The target was an Lrp/AsnC family transcriptional regulator.

Target sequence: MNTEILKLIERDARLSDEQIATMIGSDAATVRAEIKKMEDEGIILAYKTTVNWERTNTESVTAMIDVKLTPQADRGFDRVAEKIYNFPEVKSVYLMSGAYDLSVIIEGRTMKEVAFFVSQKLAPIDSVISTATHFVLHKYKDTGVLFSKHAIDERSNCN

Starting binder sequence: GDDDDESDAARRKQLRIFAGEAGAILEAVLYYKERAKGGDPYDQRQYRLARRELLMVLEEMRRN

Every structure and binding outcome described here was computed, and none was measured.

The first trial, I17Q+A28Q, placed two glutamines on the binder's first helix, where I17 had rested against target S119 and A123, and A28 against target M111. Predicted affinity decreased, and the starting sequence remained the working design. The variant could not be placed reliably on the target. Burying polar amides at two nonpolar positions may have been costly, although their effects could not be separated.

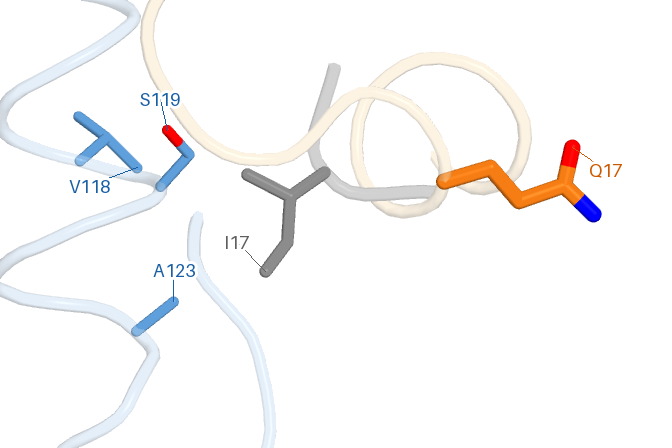
I17Q laid onto the working design's pose, with the old side chain in gray, the new one in orange and target V118, S119 and A123 in blue. Each close-up shows one of several predicted models, with close polar atoms joined by dashes; some don't hold up in repeat predictions, and the text doesn't count them.

In the second trial, A28R+Y42W replaced the alanine beside target M111 and a second-helix tyrosine that lay against target E54. The pair was inferior to the working design by the score. No dependable binding mode emerged, but a long, charged arginine was plausibly a poor partner for the nonpolar methionine.

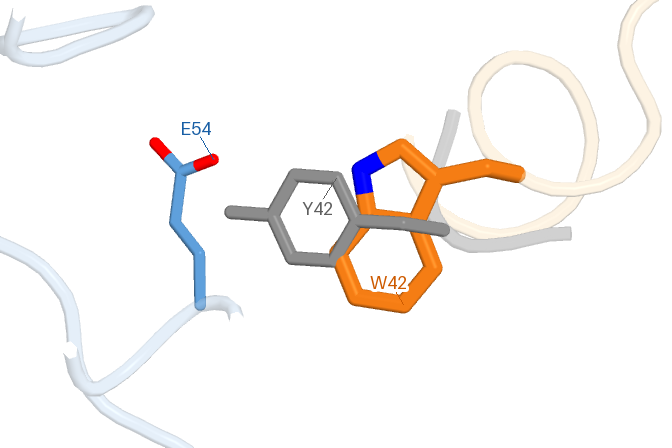
Y42W laid onto the working design's pose, beside target E54.

The third trial, A28D+E60I, put an acid next to target M111 while removing one from the second helix, where E60 had touched target F116. The modelled interface deteriorated, leaving the binder's position uncertain. Isoleucine would ordinarily suit an aromatic neighbour, so any benefit may have been outweighed by the cost of stripping water from the new aspartate.

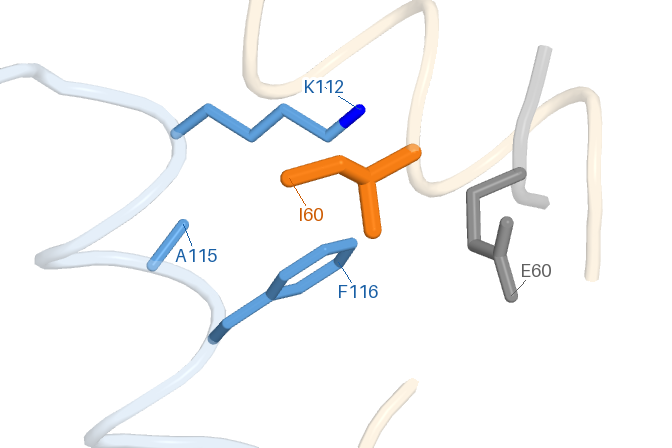
E60I with target K112, A115 and F116.

The same aspartate appeared in the fourth trial, A28D+Y42H, which altered the residues contacting target M111 and E54, respectively. Predicted affinity fell below that of the working design, and the new contacts could not be assigned. Two losses with different partners cast suspicion on A28D without isolating it.

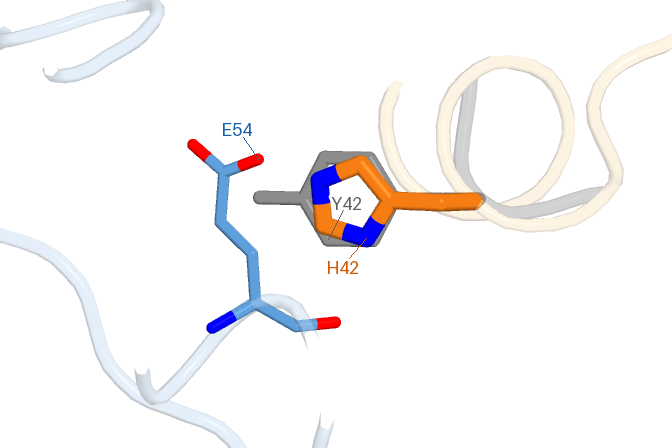
Y42H superimposed on the working design's pose, next to target E54.

The fifth trial combined A24L+E53A. On the first helix, A24 had sat against target F135; on the second, E53 had touched target T110 and M111 and hydrogen-bonded to the backbone of K112. By the score this variant was inferior, and its docking was unreliable. Alanine could not supply the side-chain hydrogen bond, while leucine may have crowded the target's aromatic ring.

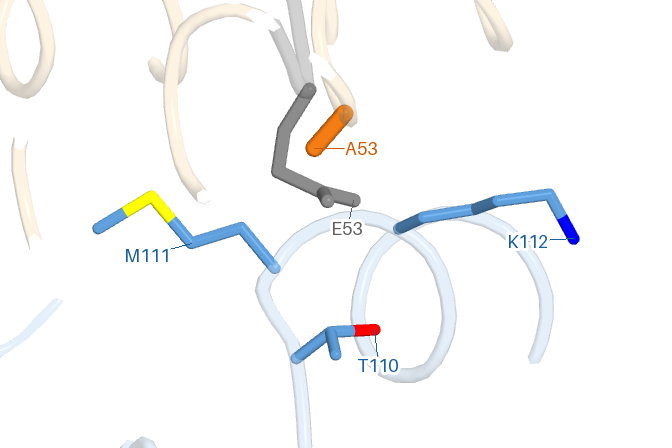
E53A with target T110, M111 and K112.

With A24L+A28S, the sixth trial changed two alanines, a helical turn apart, that had faced target F135 and M111. The result was a decrease in predicted affinity, with no well-defined complex. Extra bulk at binder position 24, a hydroxyl in nonpolar surroundings at position 28, or both could have been responsible.

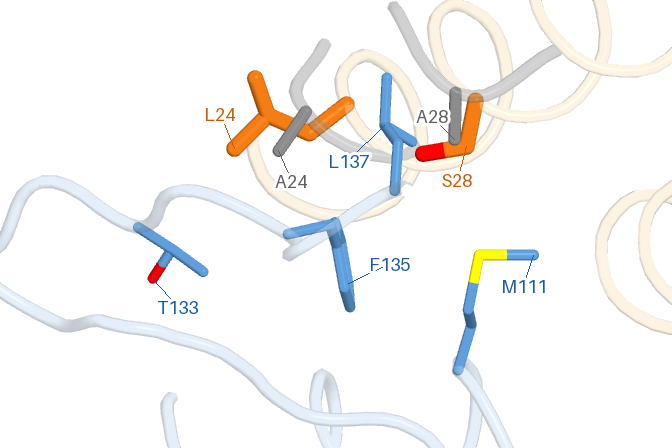
A24L+A28S among target M111, T133, F135 and L137.

The seventh trial introduced two rings through I17H+E21W. Binder I17 had contacted target S119 and A123, while E21, on the same helix, had lain against A115, V118 and T133 and formed a hydrogen bond with T133. The modelled interface worsened, and no trustworthy arrangement was found. Tryptophan lacks glutamate's hydrogen-bond acceptors and needs more room, which offered one explanation, though the histidine may also have mattered.

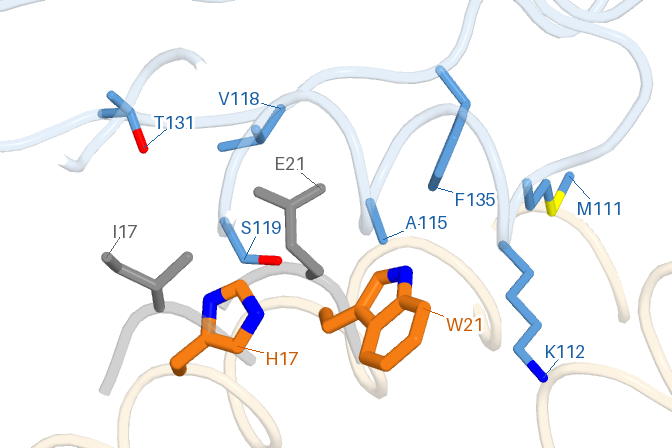
I17H+E21W with target M111, K112, A115, V118, S119, T131 and F135.

The eighth trial was the single mutation A50F, at a second-helix position that had touched target M111. It proved inferior by the score. The prediction did not settle on a bound orientation, but since both side chains were nonpolar, size was the likelier problem: a phenyl ring may not have fitted where a methyl group had.

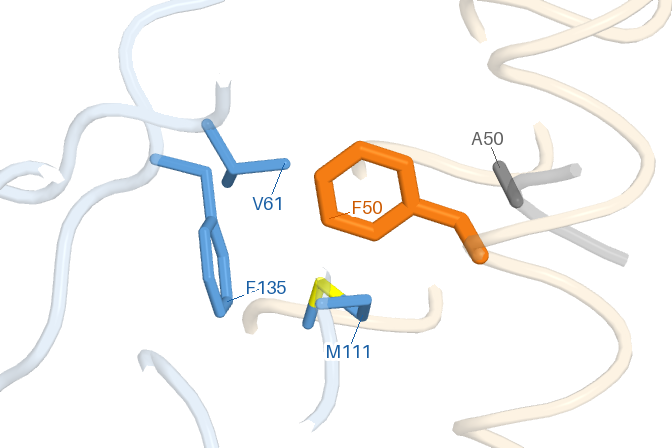
A50F with target V61, M111 and F135.

In the ninth trial, E21W+E53Q removed the charges of two glutamates, which had been hydrogen-bonded to target T133 and to the backbone of target K112, respectively. Predicted affinity decreased, and the complex was too uncertain to interpret. Glutamine kept the length of binder E53 but would be a weaker acceptor, which may have compounded a poor fit of the tryptophan.

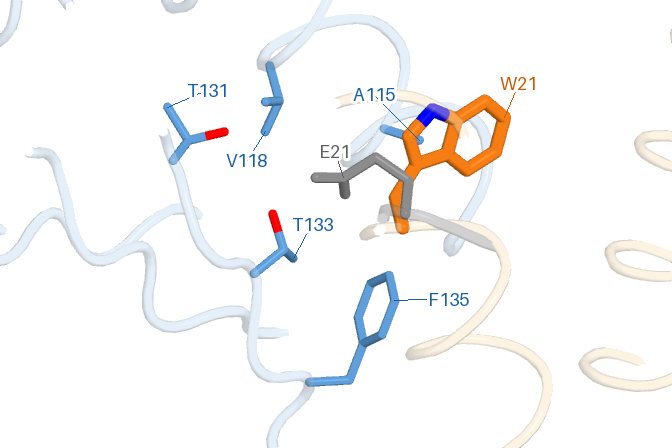
E21W with target A115, V118, T131, T133 and F135.

The tenth trial, E21R+Y32R, reversed the charge facing target T133 and replaced a first-helix tyrosine that had both leaned on target L137 and bonded to its backbone. Relative to the working design, the modelled interface deteriorated. Neither arginine could be located with confidence. As an arginine side chain donates hydrogen bonds, it probably could not stand in for the accepting carboxylate of binder E21.

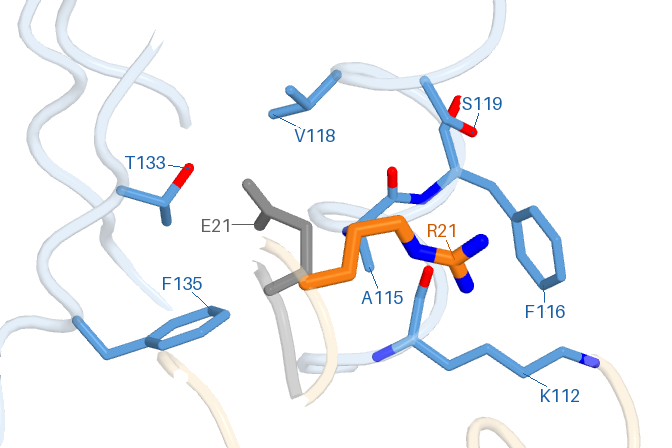
E21R laid onto the working design's pose, with target K112, A115, F116, V118, S119, T133 and F135.

Y31I+E53K, the eleventh trial, changed the other tyrosine touching target L137, together with the glutamate beside target T110, M111 and K112. The combination scored as inferior and yielded no credible bound structure. Lysine could not accept a hydrogen bond from the target backbone and may have been repelled by K112; the part played by Y31I was unresolved.

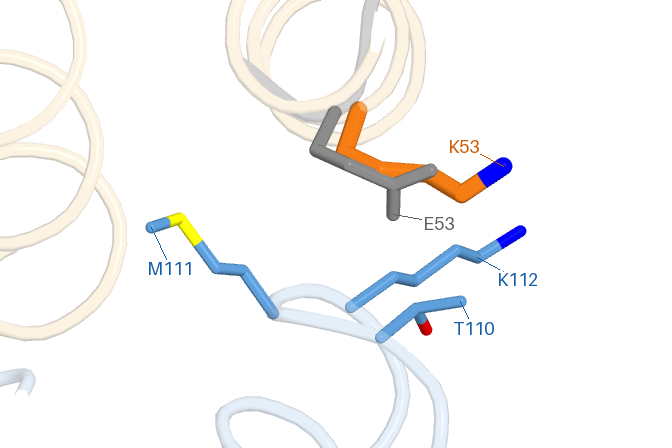
E53K with target T110, M111 and K112.

The twelfth trial, E53Y, changed only that glutamate, the hydrogen-bond partner of the target's K112 backbone. Predicted affinity declined, so the starting sequence was still the working design. Although the tyrosine's contacts were uncertain, the result suggested that a large neutral ring was a poor substitute for a carboxylate here.

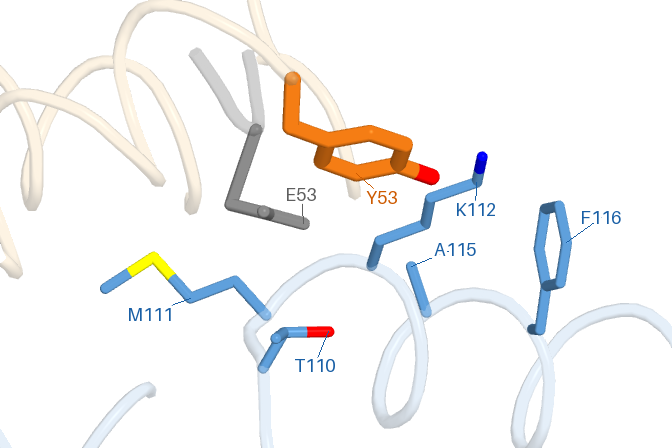
E53Y with target T110, M111, K112, A115 and F116.

In the thirteenth trial, F18R+E53D replaced a first-helix phenylalanine that had rested on target F116 and S119, and shortened the acid beside target T110, M111 and K112. Predicted affinity increased greatly, and both mutations entered the working design. Binder D53 lay against target M111 and K112 and hydrogen-bonded to the backbone of each, whereas R18 only grazed S119. Elsewhere, binder K13 and Q14 gained hydrogen bonds to the backbones of target V128 and S119, respectively, and I17 reached target T131. Target M111 and K112 lay at the start of a helix, where backbone NH groups are typically exposed, and the shorter aspartate may have capped them better than glutamate. That reading agreed with the losses of variants carrying alanine, glutamine, lysine or tyrosine there, but E53D was not tested alone.

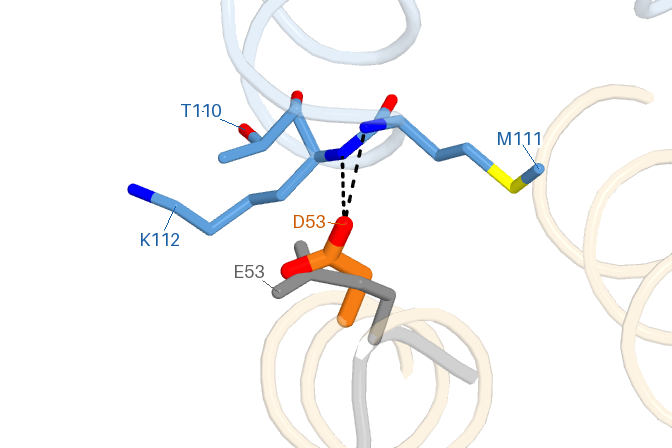
E53D with target T110, M111 and K112.

The fourteenth trial, I17F+A28V, enlarged two nonpolar residues. In the working design, I17 now touched target V118, S119, A123 and T131, while A28 touched only M111. The variant was superior by the score, and both mutations were carried forward. F17 kept the isoleucine's neighbours and extended to target V128, I129 and S130, spanning from a helix to a strand. V28 added target F135 and L137 to its contact with M111. Binder Q14 and R18 also settled against target S119, with R18 forming a hydrogen bond. Fuller nonpolar packing was the likely reason, though the gain could not be divided between the mutations. The fit of valine among hydrophobic neighbours was consistent with the poorer showing of every variant bearing a polar or charged residue at position 28.

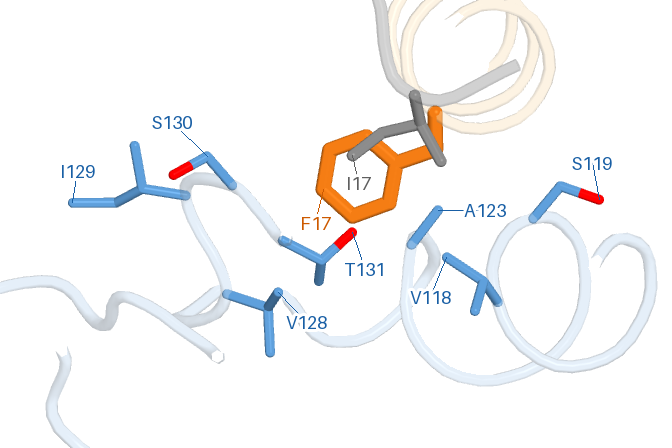
I17F with target V118, S119, A123, V128, I129, S130 and T131.

The fifteenth trial introduced two charges through F17E+L49R. Binder F17 had occupied the site lined by target V118, S119, A123 and V128 to T131, and L49, on the second helix, had touched target E59. The modelled interface deteriorated, and neither mutation was kept. E17 hydrogen-bonded to the side chain and backbone of target T131 but otherwise rested only against A123. R49 formed a salt bridge with target E59, which now also lay close to the like charge of binder D53. Binder K13 lost its contact with target A123 and its bond to the I125 backbone, and Q14 no longer pressed against S119. The new polar interactions apparently did not repay the lost packing and possible repulsion.

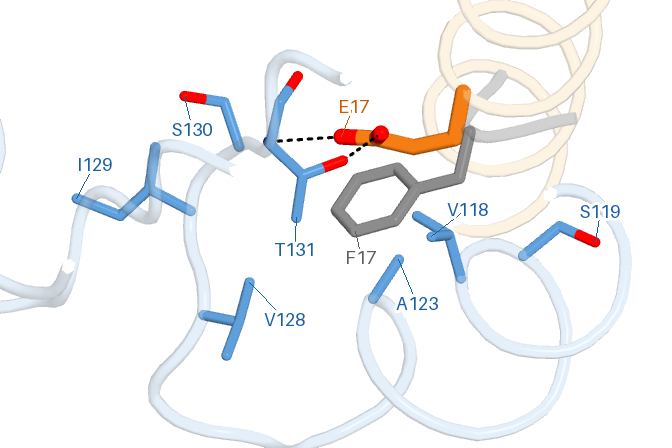
F17E with target V118, S119, A123, V128, I129, S130 and T131.

The sixteenth trial, R18L, replaced an arginine that lay along target F116 and S119 and hydrogen-bonded to the serine. Predicted affinity increased, and the mutation was retained. L18 gave up the hydrogen bond but kept both neighbours and added target A115, while binder Q14 lost its packing against S119. A compact hydrophobic side chain probably suited this largely nonpolar face of the target helix better than a flexible, charged one.

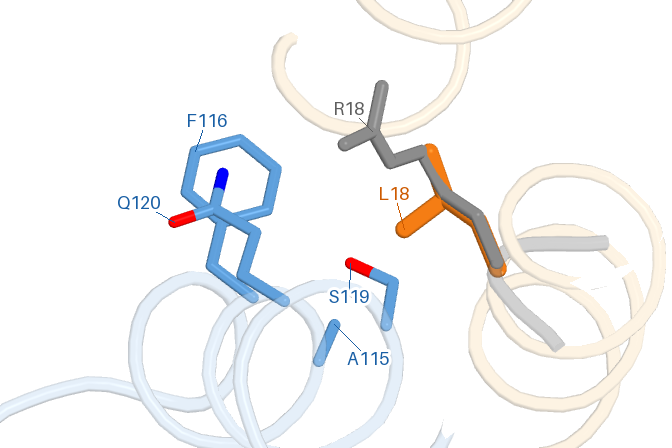
R18L with target A115, F116, S119 and Q120.

The best design overall therefore carried I17F+F18L+A28V+E53D relative to the start. It was far superior to the starting binder by the score, and its interface was predicted with confidence.

Final binder sequence: GDDDDESDAARRKQLRFLAGEAGAILEVVLYYKERAKGGDPYDQRQYRLARRDLLMVLEEMRRN

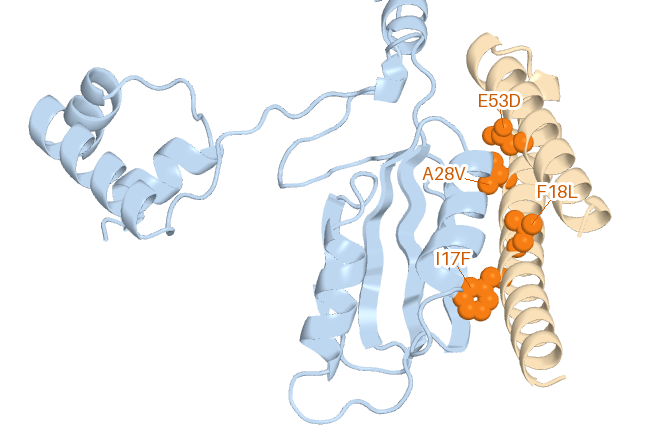
The whole final complex, with the target in pale blue, the binder in pale orange and the side chains that differ from the start as orange spheres.

Taken together, the predictions favored a first helix with a mainly hydrophobic face: an aromatic ring at position 17 between target V118, A123 and V128 to T131, leucine at 18 against A115 and F116, and a small nonpolar residue such as valine at 28 among M111, F135 and L137. Binder A24, I25 and Y31 continued that face. They also favored two acids, glutamate at 21 bonded to target T133 and aspartate at 53 bonded to the backbone of target M111.

Around this core, binder K13, Y32 and R45 hydrogen-bonded to the target backbone, Y42 bonded to target E54, R52 paired with target E59, and M56, V57 and E60 covered target K112 and F116, although none of these was tested in isolation. The predictions disfavored large aromatic residues at binder positions 50 and 53. On the weaker evidence of paired mutations, they also argued against polar or charged residues at 17 and 28, added bulk at 24, and giving up the acid at either 21 or 53.